The target is a prevent-host-death protein from a Chloroflexota bacterium, or possibly one domain of it.

Target sequence: MDLNELLDSVTYVRDEEEHIIAVEVPIEMWRVLLDQIQQMEEREKARQNLARLRRSHETGGAPDQP

Its site combines an exposed strand edge with largely hydrophobic helical surfaces. The binder is an 88-residue miniprotein.

Starting binder sequence: MSIIKKLKKALKNPNLSEDEKKILIMAIIIYDFIEQVGPKSEDELYYKHPDDDDNVVIYATDDPKEESIDSKIIKKLLKAAKKILKAA

Modelled complex:
Amino acid sequence: MDLNELLDSVTYVRDEEEHIIAVEVPIEMWRVLLDQIQQMEEREKARQNLARLRRSHETGGAPDQP
Amino acid sequence: MSIIKKLKKALKNPNLSEDEKKILIMAIIIYDFIEQVGPKSEDELYYKHPDDDDNVVIYATDDPKEESIDSKIIKKLLKAAKKILKAA
């Protein structure tokens, strides 16, 4: 899907003075975007968690359990 | 160079996945919308979550009551687009 096809898929909402006040986006396009954004955030969170675990392990976190 | 021009240039990168292209294209639409409604920041964009198969509607508003609509998703979209732009 190229830019022109996507621009044709959205609808600009205008008031009585023809000022643009909103844009409508097809739900199927929005759902795909949300899934991709969430995947990117989960990858970033996983990388940060791994870095924190490595620091805790390397800096002598509390591995000594009674 | 404007953020819209940078995003359009990044779309020409043949190494982008289809999902990355969609994120860049939607970011272009949103920034173009911001330009048309006036000098508002991306923090003032709100959307109405669709009930089922209704289209998503993105607003520009100063009214804090519209903040019950999750505007954080728009910010996340634009941040994701900027990350793709920096990687390209």

At the outset, the binder's second strand pairs with target Val23 and Val25, its second helix spans target residues including Leu3, Tyr12 and Leu33, and its third helix meets target Ile37, Met40 and Glu41. All structures and binding effects here are computed estimates, presumably sensible but not measured. Each variant makes swaps in the parent sequence, the best binder so far.

## Variant 1

Q: What follows from aspartate 54 to lysine, valine 57 to arginine, lysine 76 to arginine and lysine 83 to leucine?

A: The set is predicted to boost binding and becomes the parent sequence. On the binder's second strand, Arg57 adds a salt bridge to target Glu24, which valine only touches, and reaches target Val13. Binder Lys54 gains a backbone hydrogen bond with target Ile27, while Arg76 preserves the salt bridge to target Glu41. A better-secured strand may explain the gain, though no swap is isolated.

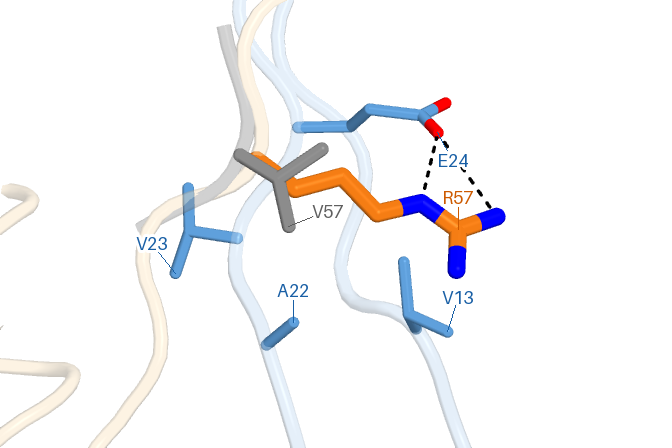
Valine 57 (gray) to arginine (orange), with target Val13, Ala22, Val23 and Glu24 in blue. The close-ups each come from a single predicted structure, whose polar contacts are dashed; a bond that most other predictions lack is treated as absent in the text.

## Variant 2

Q: How do methionine 26 to isoleucine, valine 37 to leucine, lysine 54 to tyrosine and arginine 76 to tyrosine fare?

A: They are predicted to diminish binding and are dropped. The complex cannot be modelled reliably, so the new contacts are unknown. At risk are binder Met26's packing against target Val25 and Leu33, and the salt bridge to target Glu41, which neutral tyrosine cannot form.

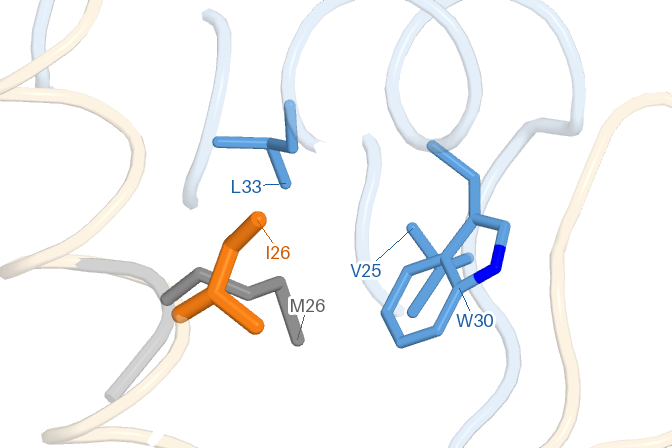
Methionine 26 to isoleucine, overlaid on the parent's pose, with target Val25, Trp30 and Leu33.

## Variant 3

Q: What about phenylalanine 33 to tyrosine with leucine 77 to alanine?

A: Predicted binding diminishes, so the parent sequence stays. Binder Tyr33 keeps the ring's contacts and adds a hydrogen bond to the backbone of target Ile21. In the third helix, however, Ala77 no longer reaches target Trp30, a loss that may outweigh the new bond.

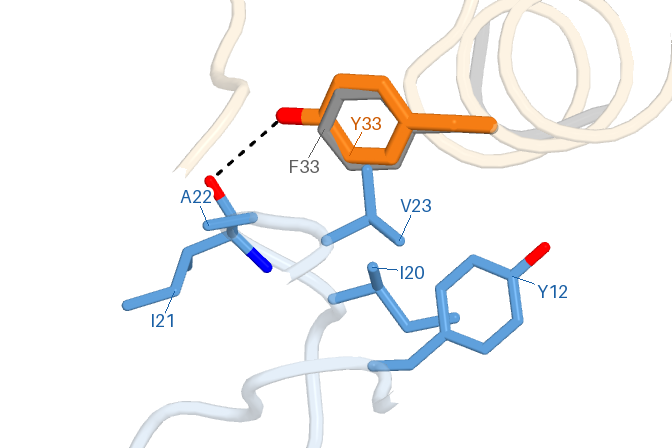
Phenylalanine 33 to tyrosine, with target Tyr12 and Ile20 through Val23.

## Variant 4

Q: What comes of isoleucine 23 to valine, aspartate 32 to tryptophan, valine 37 to serine and histidine 49 to tyrosine?

A: Binding is predicted to stay about level, and none is kept. Binder Trp32 trades a hydrogen bond to target Tyr12 for packing against it and target Ile20, while Ser37 largely lets go of that isoleucine. These changes may cancel.

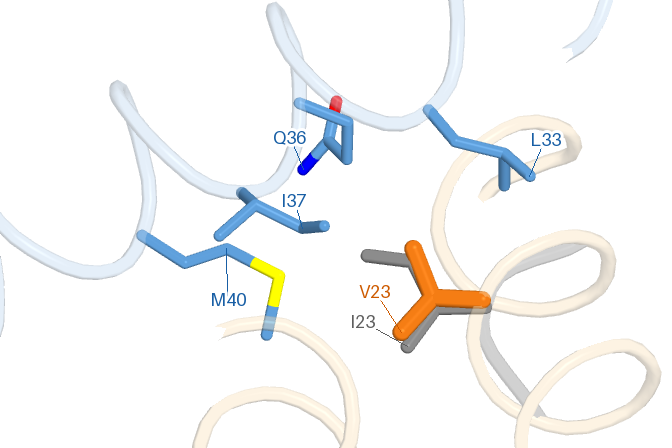
Isoleucine 23 to valine, with target Leu33, Gln36 and Ile37.

## Variant 5

Q: What do lysine 22 to glutamine and histidine 49 to lysine do?

A: Little changes in predicted binding, and the parent sequence stands. Binder Gln22 only grazes target Met1, where lysine rests. Binder Lys49 gives up histidine's contact with target Ile27 and sits near the like-charged target Arg31, without evident net cost.

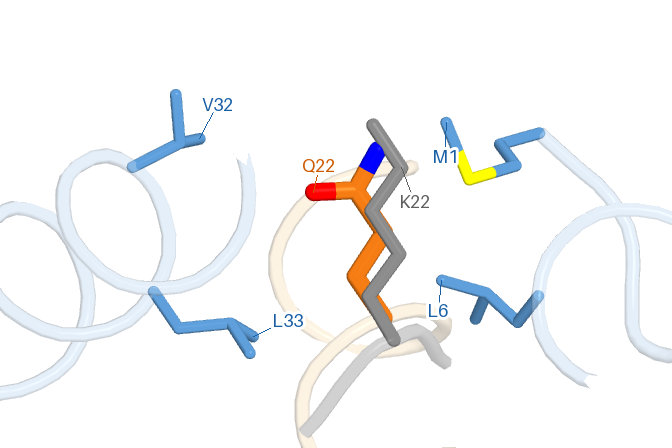
Lysine 22 to glutamine, with target Met1, Leu6, Val32 and Leu33.

## Variant 6

Q: And lysine 22 to valine with asparagine 55 to serine?

A: The pair is predicted to be roughly neutral and is left behind. Binder Val22 touches target Leu33 instead of Met1, and binder Ser55 adds a hydrogen bond to target Glu24. Packing lost elsewhere, on target Ile27, Trp30 and Ile37, may offset this.

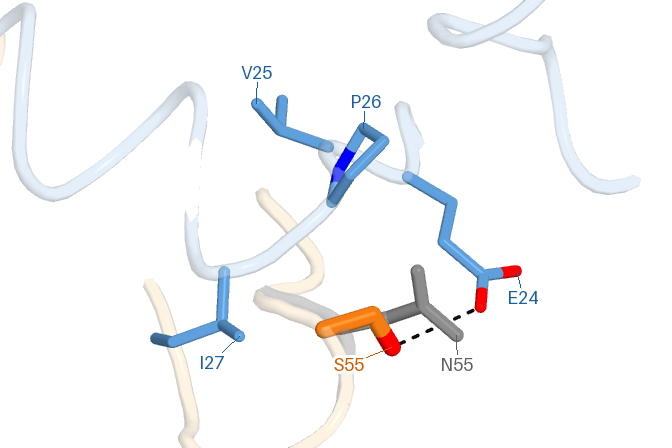
Asparagine 55 to serine, with target Glu24 through Ile27.

## Variant 7

Q: What happens with lysine 22 to leucine and isoleucine 25 to glycine?

A: A boost in binding is predicted, and both swaps carry forward. In the second helix, binder Leu22 extends beyond target Met1 to Asp2, Leu3 and Leu6, while binder Gly25 nearly gives up those two leucines. Removing the isoleucine may let the target's N-terminal helix settle against the new hydrophobic side chain.

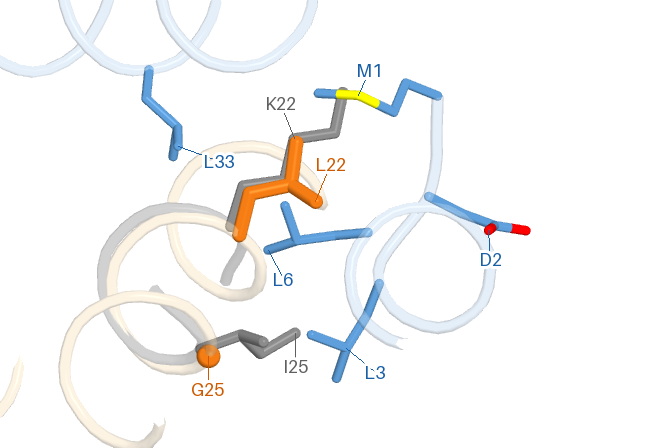
Lysine 22 to leucine and isoleucine 25 to glycine, with target Met1, Asp2, Leu3 and Leu6.

## Variant 8

Q: How does binding respond to aspartate 19 to alanine, tyrosine 47 to methionine and isoleucine 73 to threonine?

A: These swaps are predicted to boost it and join the parent sequence. Each keeps its target partners: Gln36 for Ala19, Trp30 for Met47, and Trp30 and Leu34 for Thr73. Binder Met26 now also reaches target Trp30, so slimmer neighbors may improve the fit around that large ring.

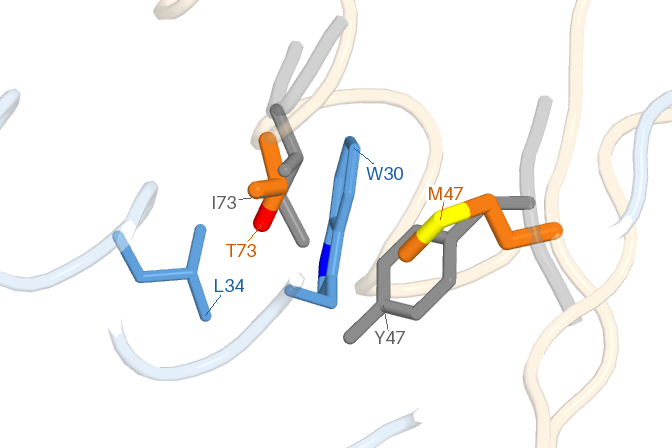
Isoleucine 73 to threonine and tyrosine 47 to methionine, with target Trp30 and Leu34.

## Variant 9

Q: What results from methionine 26 to threonine and isoleucine 84 to tryptophan?

A: The pair is predicted to diminish binding sharply and is discarded. Binder Met26 spans target Leu6, Val25, Trp30 and Leu33, whereas short, polar threonine retains only Leu33. Binder Trp84 still meets target Met40, making position 26 the likelier, though unproven, cause.

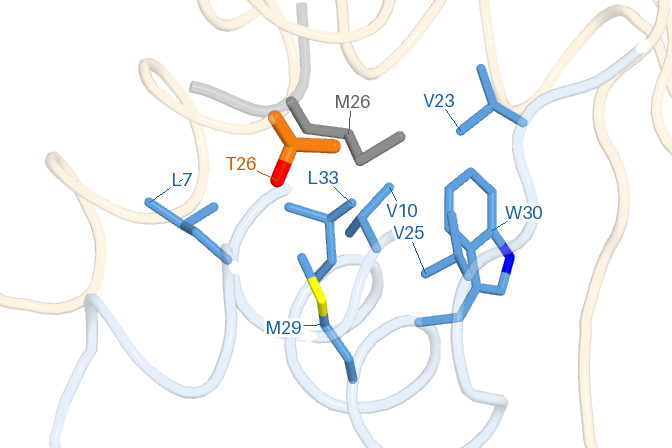
Methionine 26 to threonine, with target Val25, Trp30 and Leu33.

## Variant 10

Q: What about alanine 19 to serine, histidine 49 to isoleucine and leucine 83 to arginine?

A: Predicted binding holds about steady, so the parent sequence remains. Binder Arg83 keeps target Met40 and adds a salt bridge to target Glu44, and binder Ile49 sits more fully against target Ile27. Exposed charge pairs often add little, and some packing on target Ile20 and Val25 disappears.

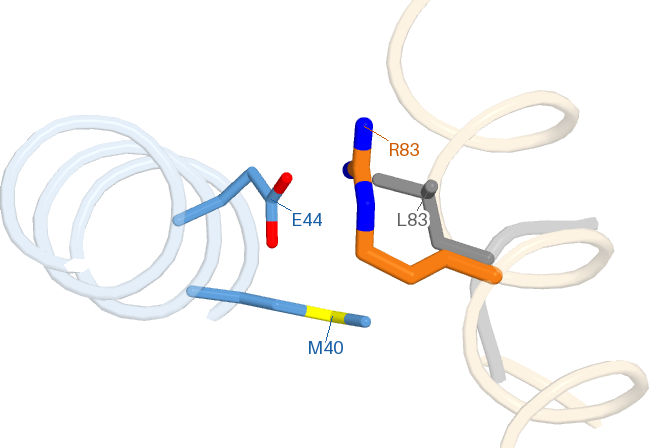
Leucine 83 to arginine, with target Met40 and Glu44.

## Variant 11

Q: Where do lysine 21 to valine, isoleucine 23 to tryptophan, tyrosine 59 to threonine and isoleucine 84 to glutamate lead?

A: Binding is predicted to diminish greatly, and none is retained. Bulky binder Trp23 meets target Met40 instead of Ile37, while charged Glu84 leaves that methionine. Binder Thr59 trades packing on target Ala22 for a hydrogen bond to the target backbone, and binder Asp32 loses its bond to target Tyr12. The damage may be shared.

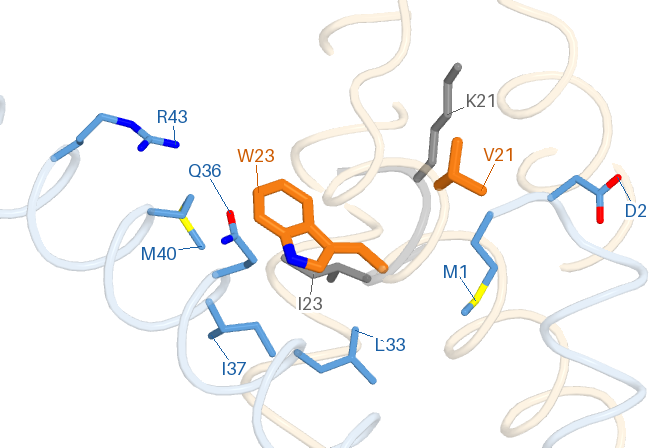
Isoleucine 23 to tryptophan and lysine 21 to valine, with target Asp2, Gln36, Ile37 and Met40.

## Variant 12

Q: How do alanine 19 to histidine, leucine 22 to phenylalanine, valine 56 to alanine and arginine 57 to lysine fare?

A: Diminished binding is predicted, leaving the parent sequence in place. Binder Phe22 abandons the target's first residues for Met29, Val32 and Leu33. The binder's strand keeps its backbone pairing and salt bridge, but Ala56 loses packing on target Val25 and Ile27, and Lys57 misses target Val13.

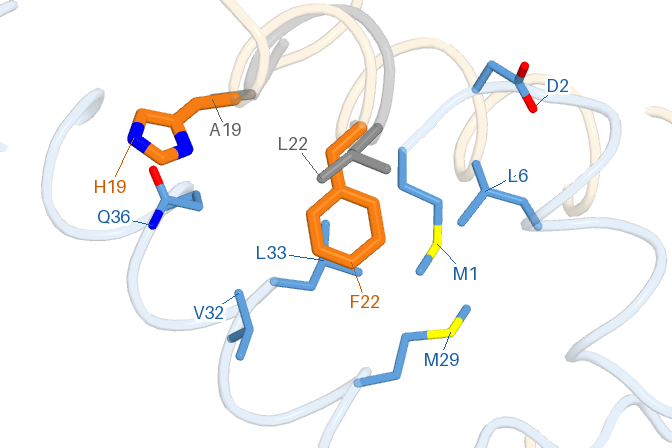
Leucine 22 to phenylalanine and alanine 19 to histidine, with target Leu6, Met29, Val32, Leu33 and Gln36.

## Variant 13

Q: What do lysine 54 to arginine, isoleucine 74 to valine, leucine 77 to threonine and isoleucine 84 to phenylalanine do?

A: They are predicted to diminish binding and are set aside. Binder Thr77 loses target Trp30, as alanine does, and Phe84 only brushes target Met40, suggesting a looser third helix. Binder Arg54 preserves the backbone bond.

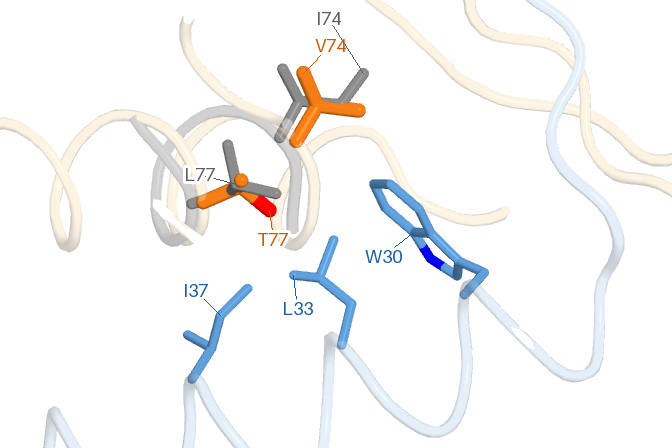
Leucine 77 to threonine and isoleucine 74 to valine, with target Trp30, Leu33 and Ile37.

## Variant 14

Q: And lysine 21 to arginine with glutamine 36 to histidine?

A: Predicted binding is essentially unchanged, and neither is adopted. Both mimic their predecessors: binder Arg21 skims target Leu3, and binder His36 rests on target Ile20.

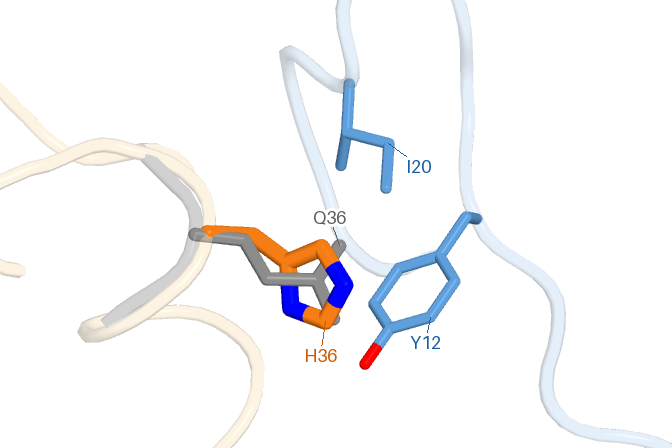
Glutamine 36 to histidine, with target Tyr12 and Ile20.

## Variant 15

Q: What follows from leucine 11 to lysine, valine 37 to isoleucine, arginine 57 to phenylalanine and tyrosine 59 to phenylalanine?

A: This variant is predicted to diminish binding and is dropped. Binder Phe57 still covers target Val13 and Glu24 but cannot form the salt bridge. In the first helix, Lys11 loses leucine's contact with target Leu3, and binder Leu22 slips off target Met1, Asp2 and Leu6. Either region could account for the decline.

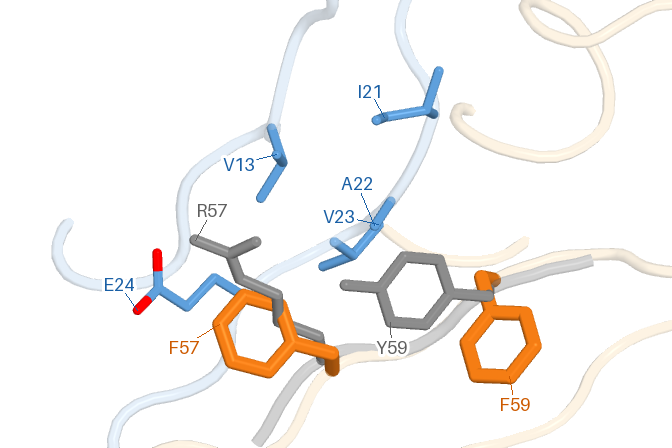
Arginine 57 and tyrosine 59 to phenylalanine, with target Val13, Ala22 and Glu24.

## Variant 16

Q: What comes of leucine 11 to phenylalanine and isoleucine 84 to histidine?

A: Modelled binding diminishes, so the parent sequence stays. Binder Phe11 keeps target Leu3 and adds Asp2, but binder Leu22 loses target Asp2 and Leu6, perhaps crowded by the ring. Binder His84 still touches target Met40, though with a more polar surface.

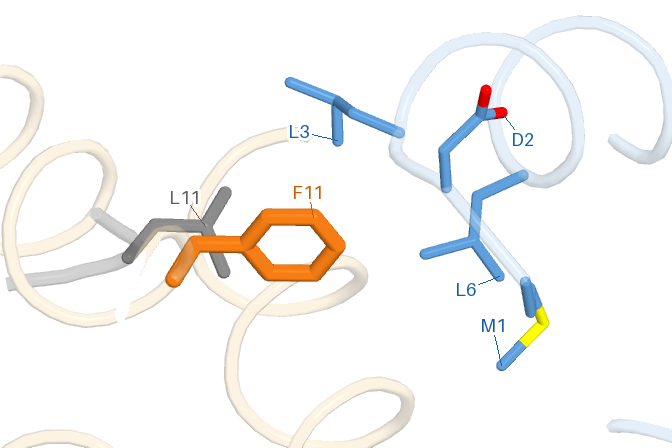
Leucine 11 to phenylalanine, with target Asp2, Leu3 and Leu6.

## Variant 17

Q: What happens with leucine 22 to tyrosine and arginine 57 to histidine?

A: Together they are predicted to diminish binding, and neither is kept. Binder Tyr22 holds target Met1 and Leu6 but loses Asp2 and Leu3. Binder His57, usually uncharged, offers target Glu24 a hydrogen bond in place of the salt bridge.

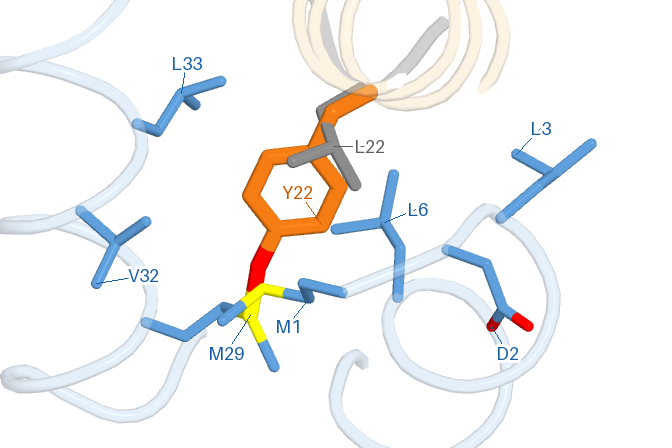
Leucine 22 to tyrosine, with target Met1, Asp2, Leu3 and Leu6.

## Variant 18

Q: How does binding respond to proline 39 to valine and threonine 73 to proline?

A: The swaps are predicted to boost it, and both are kept. The contacts do not readily explain why. Binder loop position 39 has no lasting target contact either way, and Pro73 eases off target Trp30 and Leu34, although binder Arg57 gains target Ala22. Proline restricts the backbone, so altered binder shape may contribute.

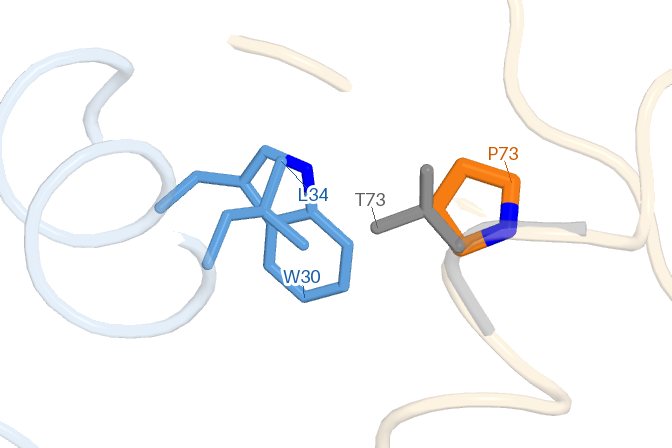
Threonine 73 to proline, with target Trp30 and Leu34.

## What this target wants

Variant 18 is the best design, with predicted binding far above the start. It combines the swaps of variants 1, 7, 8 and 18, with proline superseding threonine at position 73.

Final binder sequence: MSIIKKLKKALKNPNLSEAEKLILGMAIIIYDFIEQVGVKSEDELYMKHPDDDKNVRIYATDDPKEESIDSKPIKRLLKAAKLILKAA

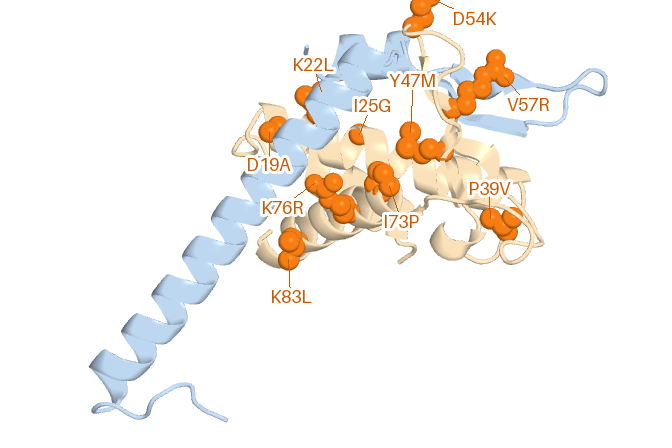
The final complex, with the target pale blue, the binder pale orange and side chains that differ from the start as orange spheres.

The predictions favor a binder whose backbone at positions 54, 56 and 58 pairs with target Ile27, Val25 and Val23, with valine at 56 for packing and arginine at 57 to reach both target Val13 and Glu24. Around this strand they favor fitted hydrophobic side chains: binder Leu11 and Leu22, alongside Gly25, at the target's N-terminus, Met26 and Leu77 against target Trp30, Ile23 against target Ile37, and Ile84 against target Met40. Binder Asp32 and aromatic Phe33 meet target Tyr12, and positively charged binder Arg76 pairs with target Glu41.

Because the swaps come in groups, each preference is an inference. The predictions disfavor variants that shorten binder positions 26 or 77, remove the charge at 57, put aromatic rings at 11, 22 or 23, or replace Ile84 with an aromatic or charged residue. They favor preserving hydrophobic packing over trading it for an extra polar bond.